Q: The target is a FeoA domain-containing protein from Thermodesulforhabdus norvegica: MLMKDDNPKCGLFYESRGGSTSGREEVIPLSETKPGDQVRLVRLDGGRLMCARLAHMGLYPGVQVTVVSGGRGAPVIVRKGHSTISIGRGMSRKILVQKLNPS

The starting binder is a nanobody, numbered sequentially rather than by an antibody scheme: QVQLQESGGGLVQTGGSLRLSCKASGRTDGIVAMAWSRQAPGKQREFVASIYYHAGITYYSGSVKGRFTVSRDNAKETVYLQMNDLKPEDSAVYYCAALVIEREGGKLYLTTYWGRGTQVTVSS

Predicted starting complex, target first:
Amino acid sequence: MLMKDDNPKCGLFYESRGGSTSGREEVIPLSETKPGDQVRLVRLDGGRLMCARLAHMGLYPGVQVTVVSGGRGAPVIVRKGHSTISIGRGMSRKILVQKLNPS
Amino acid sequence: QVQLQESGGGLVQTGGSLRLSCKASGRTDGIVAMAWSRQAPGKQREFVASIYYHAGITYYSGSVKGRFTVSRDNAKETVYLQMNDLKPEDSAVYYCAALVIEREGGKLYLTTYWGRGTQVTVSS
């Protein structure tokens, strides 16, 4: 899959030189995000079938989504482009994301 | 900590090929992706290619798509960048990077580690 990368926040890595770290961002499960969060998927901790289902819906590491709703035991709903995707709470606990919009 | 060592740079003629390697060492079990970036004199460092360890998903910048291929040797914690049909515009220092999930203070963080770079020079 090819994605246009014309936004510094859309890059996968922060710049630095000399082999040292220069940036650190908190990673949380998708289940712990809040409506309005812009996030990037970084790791899927589910089995092969779960990861295949997510990939079929366009959800795999590197993908950006906006959290539309979630919490209080409800499924997490995310928006990717013009599509919305409902992710059950069990699955959402196994999807690790980095936040792209600082709070 | 993760340490990254690039190798394989050098001088090559326009239209030629090079294969870069990046070996990761240290605490590598948290690596979720590895990537290549490059920086030419007087320019900002730019993204070249990346590979996510999960399912081997790859991403490429538009300037290298179709000419460069990123791949991983899962047994050796090494990623490669095969660069074909090289052009003078590809001349740069090429940096390897690793995106690593690390635990500190009961929380998870995403940390980027960079190598020291390897020079690629494409002569016309």
């Amino acid at each position: 899959m090819l994605m246009k990368d014309d936004n510094p926040k859309c890059g996968l890595f922060y710049e630095s030189r000399g082999g040292s770290t220069s940036g650190r961002e908190e990673v949380i499960p998708l289940s712990e995000t809040k409506p309005g969060d812009q996030v990037r998927l970084v790791r899927l901790d589910g089995g092969r079938l779960m990861c295949a289902r997510l990939a079929h819906m366009g959800l795999y590491p590197g993908v950006q989504v906006t959290v539309v709703s979630g919490g209080r035991g409800a499924p997490v709903i995310v928006r990717k482009g013009h599509s919305t995707i409902s992710i059950g709470r069990g699955m959402s606990r196994k999807i690790l994301v980095q936040k792209l919009n600082p709070s | 900590q993760v340490q990254l060592q690039e190798s394989g740079g050098g001088l090559v003629q326009t239209g030629g090929s090079l294969r870069l390697s990046c070996k990761a060492s240290g605490r590598t079990d948290g690596i979720v992706a590895m990537a290549w970036s490059r920086q030419a004199p007087g320019k900002q460092r730019e993204f070249v290619a990346s590979i996510y360890y999960h399912a081997g998903i790859t991403y490429y910048s538009g300037s290298v798509k179709g000419r460069f291929t990123v791949s991983r040797d899962n047994a050796k914690e090494t990623v490669y960048l095969q660069m074909n049909d090289l052009k003078p515009e590809d001349s740069a220092v090429y940096y390897c990077a690793a995106l690593v999930i690390e635990r500190e203070g009961g929380k998870l963080y995403l940390t980027t580690y960079w190598g020291r770079g390897t020079q690629v020079t494409v002569s016309s």

Where do they meet?

A: The binder's CDR3 runs along target residues R24 to V27, pairing backbone to backbone. CDR2 lies against target L44, C51 and Y60 to G62, while other binder side chains touch target F13 and R43. Every structure and outcome here is a prediction, with no binding measurements behind it.

Q: What does mutating the binder from L to G at position 99, in CDR3, do?

A: Predicted binding is improved, and this variant becomes the parent sequence. Leucine rests on target F13, whereas glycine hardly reaches it, and binder L110 loses contact with target V27 and Q98. These losses do not explain the gain.

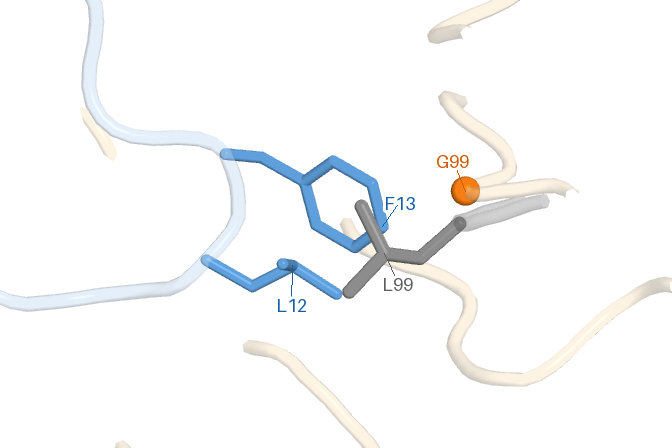
L to G at position 99 near target L12 and F13, with the old side chain gray, the new one orange and target residues blue. Only one of the repeated predictions is pictured each time, with dashes for its possible hydrogen bonds; only those that persist from model to model count as bonds in the text.

Q: And Y to M at position 59, in CDR2?

A: This is a poorer predicted binder. Tyrosine touches target M3 and G62 and hydrogen bonds to the backbone of target P61. Methionine, with neither ring nor hydroxyl, makes no lasting contact, which probably accounts for the drop.

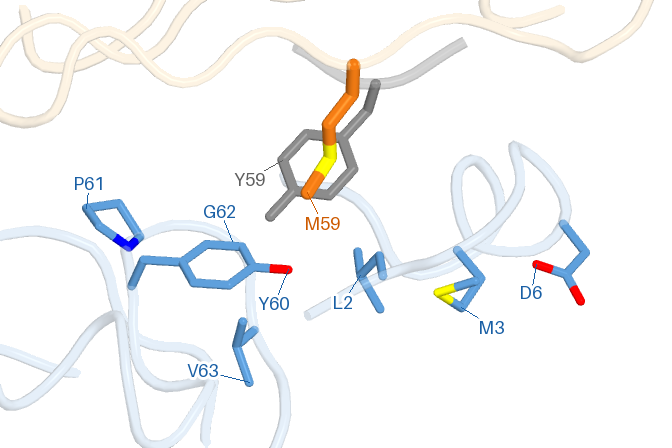
Y to M at position 59, with target M3, P61 and G62.

Q: What about three CDR3 mutations: A to Y at position 98, I to M at 101 and L to F at 108?

A: Predicted binding is greatly reduced. In the parent sequence, A98 grazes target F13, I101 meets target R43 and L108 pairs with target V27. The variant cannot be placed reliably on the target, and no single mutation can be blamed.

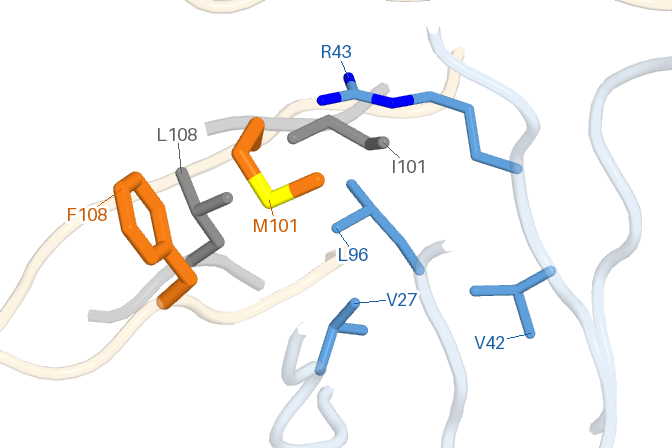
L to F at position 108 and I to M at 101, with target V27 and R43.

Q: How does A to L at position 33, in CDR1, fare?

A: Predicted binding is essentially unchanged, so the parent sequence stays. Alanine touches target F13, leucine touches target L12 instead, and binder L110 regains target Q98. Trading one hydrophobic neighbor for another seems to bring little.

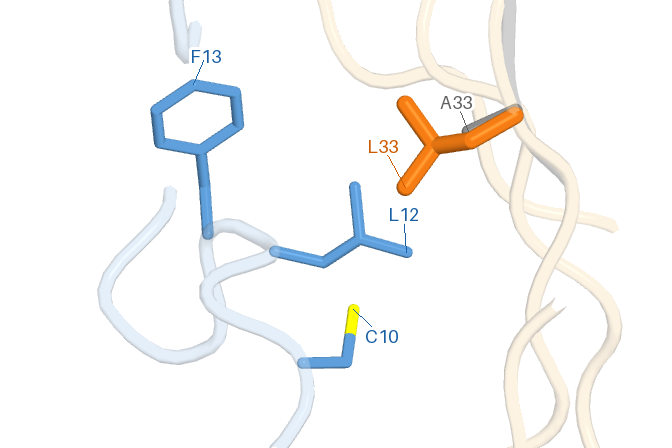
A to L at position 33, with target L12 and F13.

Q: Next is T to Y at position 58 in CDR2, with G to M at 99 and Y to E at 109 in CDR3.

A: These are expected to reduce affinity sharply. Binder T58 and G99 only brush the target, but Y109 lies across target R24, E25 and E26. Glutamate there might be repelled by the two acidic residues, though no trustworthy complex emerges to support that idea.

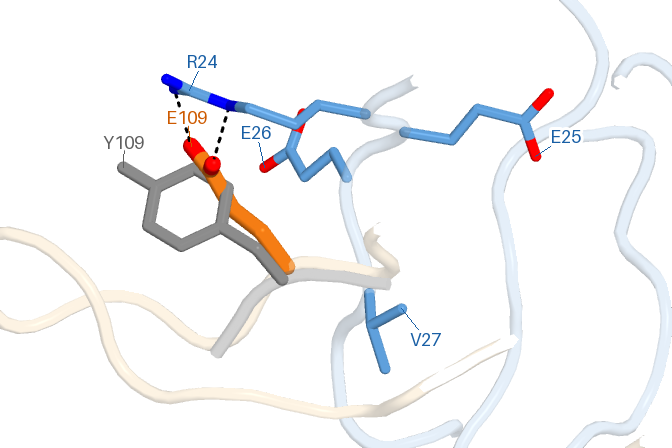
Y to E at position 109, with target R24, E25 and E26.

Q: What happens with I to S at position 101 alone?

A: Predicted binding is reduced. Isoleucine sits against target R43, which the small, polar serine scarcely reaches. The binder shifts, gaining contacts at target G11 and E26, but its V32 leaves target R43 and its Y52 leaves target P61 and G62. Nonpolar bulk against the arginine may steady the arrangement.

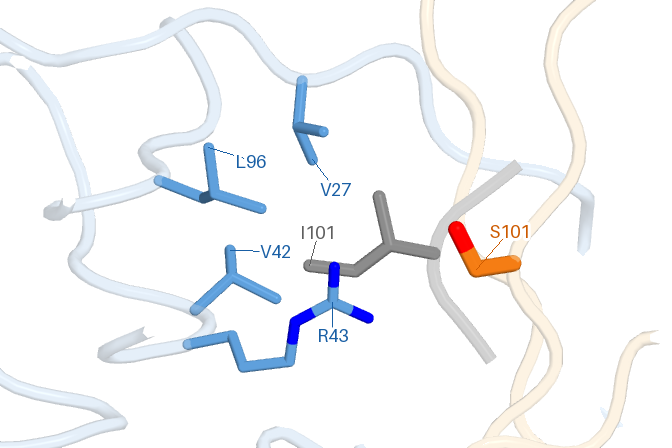
I to S at position 101, with target V42 and R43.

Q: And H to M at position 54 and Y to K at 59 in CDR2, plus K to A at 107 in CDR3?

A: The result is a poorer predicted binder. Methionine keeps histidine's contacts with target L44 and P61 but loses C51. Lysine replaces tyrosine's contacts with a hydrogen bond to the target G62 backbone, while position 107 remains peripheral. The binder moves and CDR3 loses packing on target V27 and E25, so the cause may be shared.

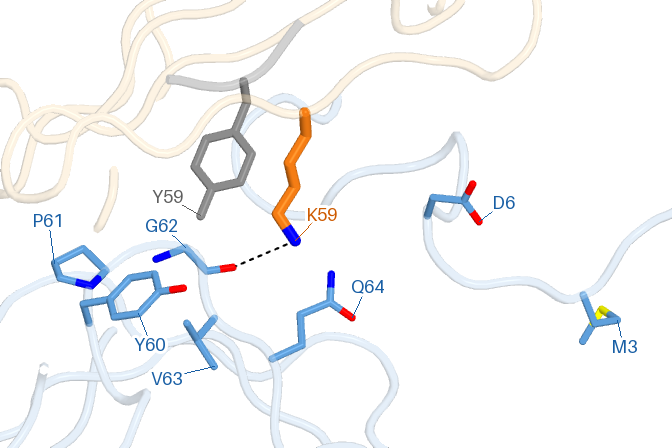
Y to K at position 59, with target P61 and G62.

Q: What of L to K at position 110, in CDR3?

A: It is expected to reduce affinity. The backbone hydrogen bond to target E25 survives, and lysine adds a salt bridge to that residue, but leucine's packing on target L12 disappears. The charge pair apparently does not repay the lost hydrophobic contact.

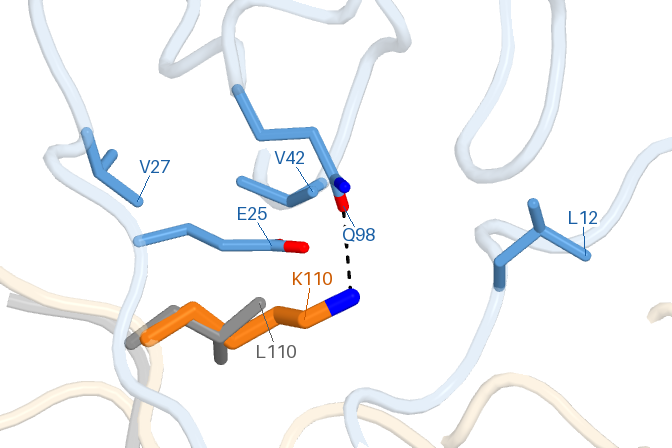
L to K at position 110, with target L12 and E25.

Q: How about H to Q at position 54 alone?

A: This is a better predicted binder and the new parent sequence. Glutamine gives up target C51, keeps L44 and P61, and adds a hydrogen bond to the target L44 backbone. Its flexible amide plausibly reaches a polar partner that histidine misses.

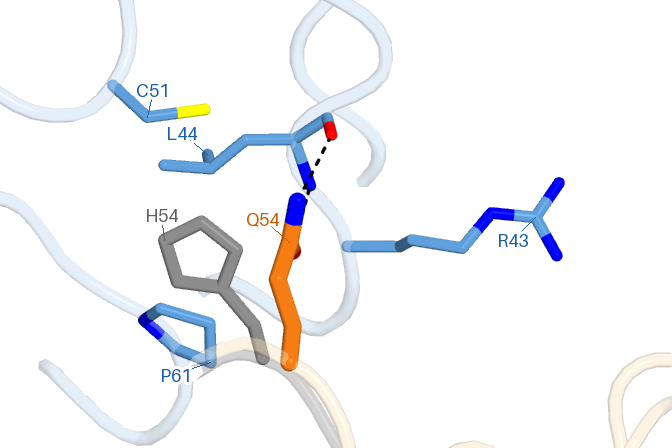
H to Q at position 54, with target L44, C51 and P61.

Q: What follows from Y to L at position 59, L to V at 108 and Y to M at 109?

A: Predicted binding is reduced. Both CDR3 replacements keep their contacts, and methionine adds target E25. Leucine at 59, however, touches only target D5, forfeiting target C10, P61 and G62 along with the hydrogen bond. That is the likeliest cause, though it is not isolated.

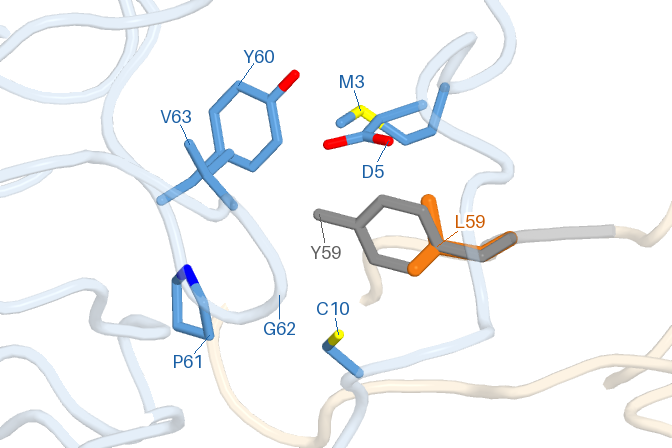
Y to L at position 59, with target D5, C10, P61 and G62.

Q: And Q to L at position 54?

A: This is a much poorer predicted binder. Leucine still touches target L44 but loses P61, and its side chain cannot hydrogen bond to the backbone. Similar size is apparently not enough without the amide.

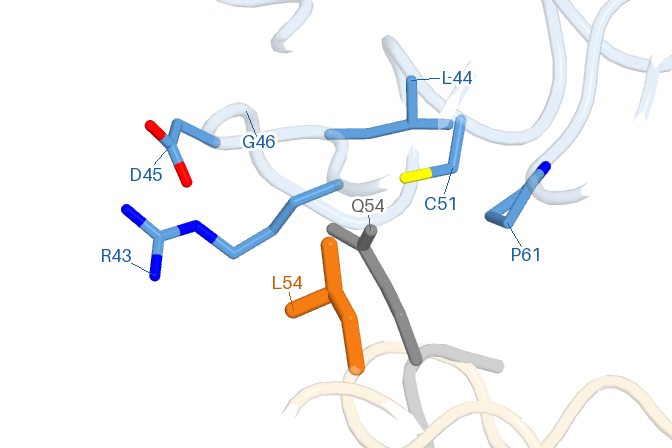
Q to L at position 54, with target L44 and P61.

Q: What about Y to W at position 59, with A to V at 97 and L to W at 108 in CDR3?

A: Together they are expected to reduce affinity. Binder W59 keeps the hydrogen bond to target P61 and packs on target Y60, G62 and V63, leaving C10. Valine newly reaches target F13, and position 108 still pairs with target V27. The contacts offer no clear reason for the decline.

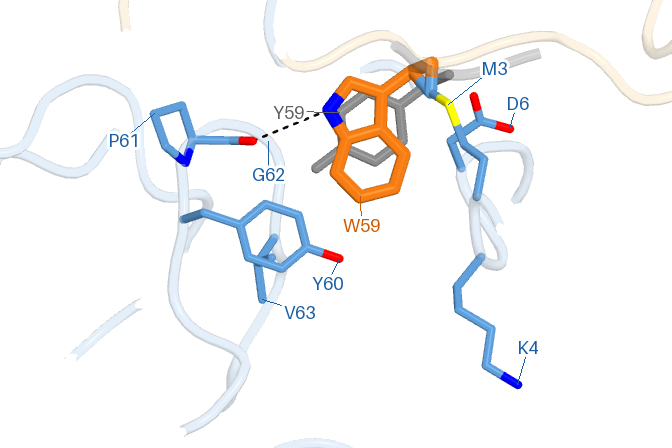
Y to W at position 59, with target Y60 through V63.

Q: Suppose the mutations are Y to R at both positions 52 and 59 in CDR2, and L to F at 108.

A: Predicted binding is reduced. Binder R52 keeps target P61 and G62 but brings positive charge near target R40, while binder R59 abandons its hydrogen bond for contacts with target D5 and P8. Repulsion and the lost bond may outweigh new CDR3 packing on target L96 and V42.

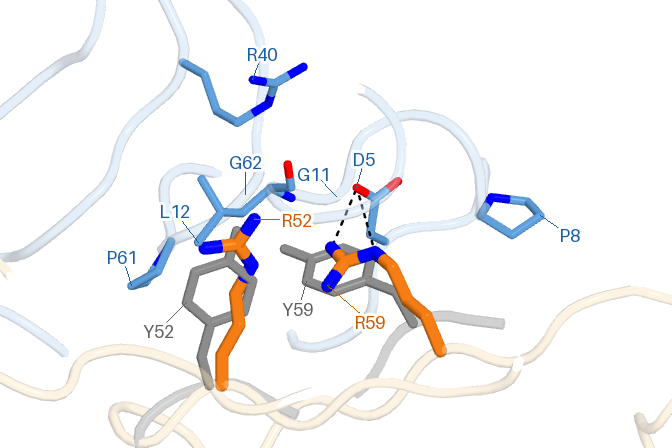
Y to R at positions 59 and 52, with target D5, P8, R40 and P61.

Q: And A to D at position 35 in CDR1, with G to S at 99 and L to F at 110?

A: Predicted binding is strongly reduced. Neither aspartate nor serine holds a target contact. Phenylalanine adds target V27 and V42, but the binder shifts and its T112 loses a backbone hydrogen bond to target G23. Disturbed backbone pairing or a partly buried aspartate could be responsible.

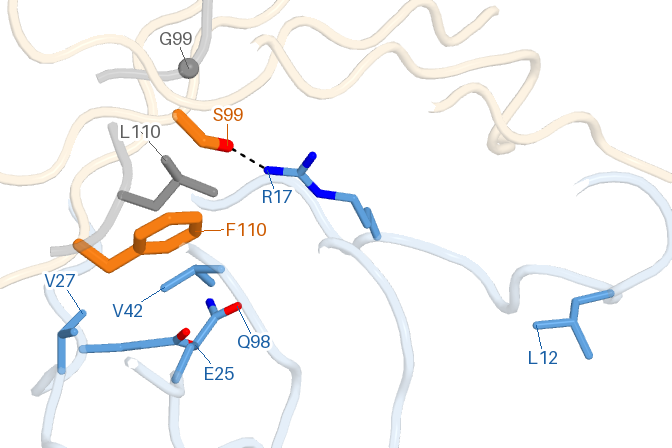
L to F at position 110 and G to S at 99, with target L12, V27 and V42.

Q: What does Q to I at position 54 do?

A: It is expected to reduce affinity greatly. The branched, nonpolar isoleucine only skims target R43 and L44, losing both the hydrogen bond and target P61. As with leucine, this suggests the position needs a polar tip.

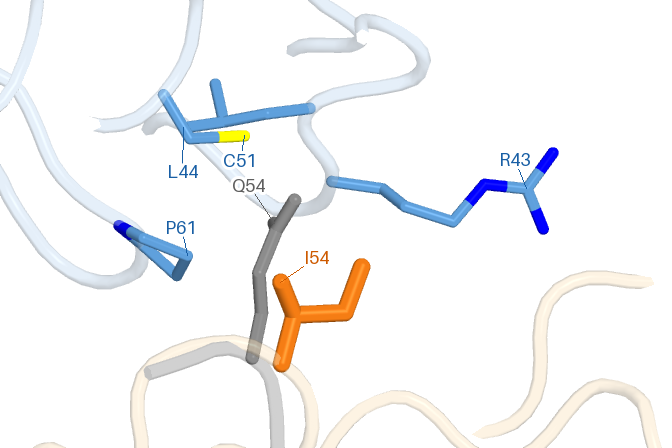
Q to I at position 54, with target R43, L44 and P61.

Q: How about A to I at position 33, I to N at 57 in CDR2 and E to D at 104 in CDR3?

A: Predicted binding is improved, and all three enter the parent sequence. Isoleucine at 33 adds target F13 to L12. Asparagine keeps target Y60 and hydrogen bonds to the target P61 backbone, while binder Y59 loses its own bond there. Aspartate retains the salt bridge to target R24 and also packs against it. The binder shifts, bringing its Q54 onto target R43 and its L108 onto target L96. Credit cannot be divided among the mutations.

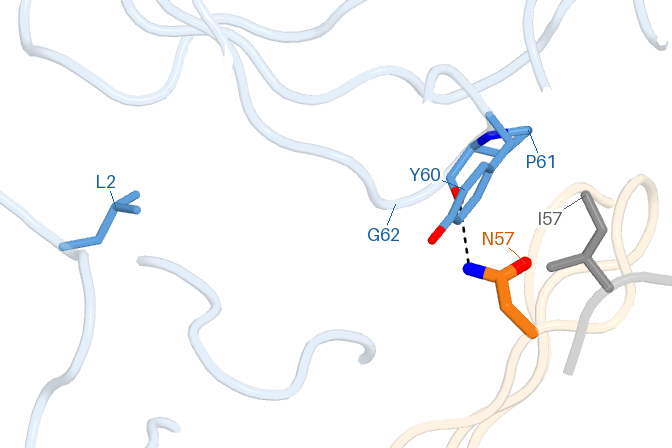
I to N at position 57, with target Y60 and P61.

Q: And Y to F at position 59, I to R at 101 and D to S at 104?

A: This variant is a far poorer predicted binder. Serine loses the salt bridge to target R24. Arginine gains one with target D45 but sits near the like-charged target R43. Position 59, by now only lightly engaged, meets target D6 and C10 as the binder moves and its Y52 leaves target P61 and G62. The charge changes are plausible causes.

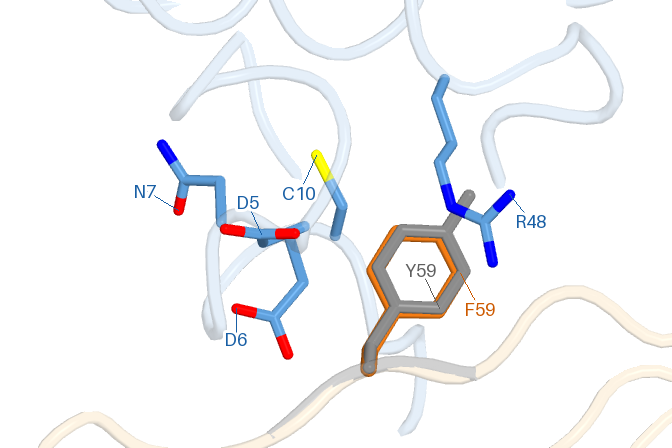
Y to F at position 59 near target D6 and C10, with the old binder laid onto the new pose.

Q: What about S to Y at position 50 and Y to L at 52 in CDR2, with L to W at 110?

A: Predicted binding is heavily reduced. Tyrosine at 50 reaches target K9 and C10, but leucine at 52 keeps only target P61, losing F13 and G62. Tryptophan trades target F13 for L12, V42 and Q98. The added bulk may drive the accompanying shift, in which binder Q54 loses target R43 and P61, and binder F47 loses target F13.

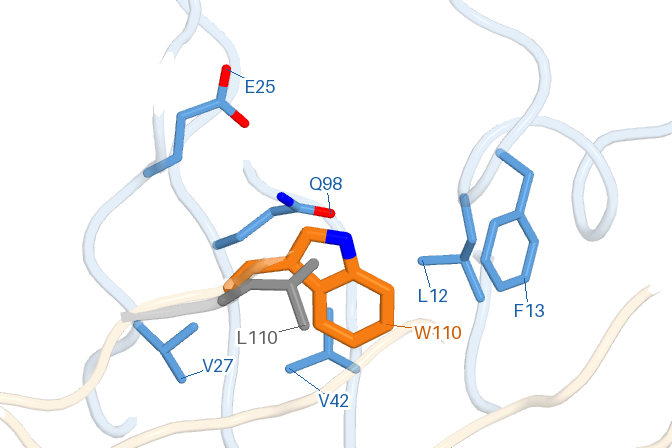
L to W at position 110, with target L12, F13, V42 and Q98.

Q: Which sequence is best overall?

A: The one with I33, Q54, N57, G99 and D104, a much better predicted binder than the start, with a confidently modelled interface: QVQLQESGGGLVQTGGSLRLSCKASGRTDGIVIMAWSRQAPGKQREFVASIYYQAGNTYYSGSVKGRFTVSRDNAKETVYLQMNDLKPEDSAVYYCAAGVIERDGGKLYLTTYWGRGTQVTVSS

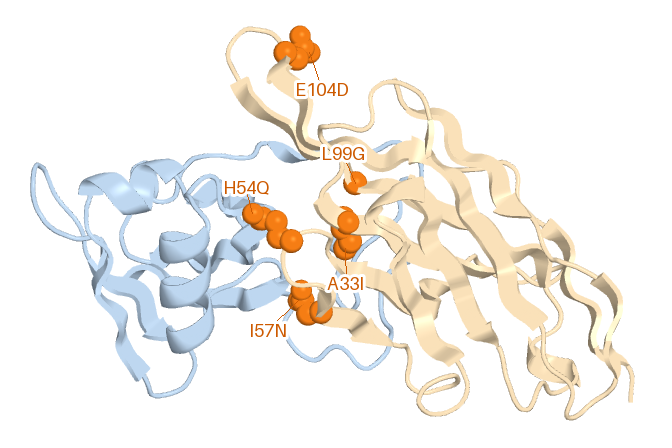
The final complex, with the target pale blue, the binder pale orange and side chains that differ from the start as orange spheres.

Q: What does this target want from a binder?

A: The predictions favor CDR3 backbone pairing, with binder L108, L110 and T112 bonded to target V27, E25 and G23. They favor hydrophobic cover for target L12 and F13, supplied by binder I33, F47, Y52 and L110, and nonpolar bulk at 101 against target R43. Glutamine at 54, bonded to the target L44 backbone, and glycine at 99 each improve predicted binding alone. The best variant also keeps an acid at 104 facing target R24 and a hydrogen bond to the target P61 backbone, made by binder N57 in place of Y59.

They disfavor leucine or isoleucine at 54, methionine at 59, serine at 101 and lysine at 110. Arginines near target R40 or R43 and larger aromatics at 110 also look unpromising, although they appear only alongside other mutations.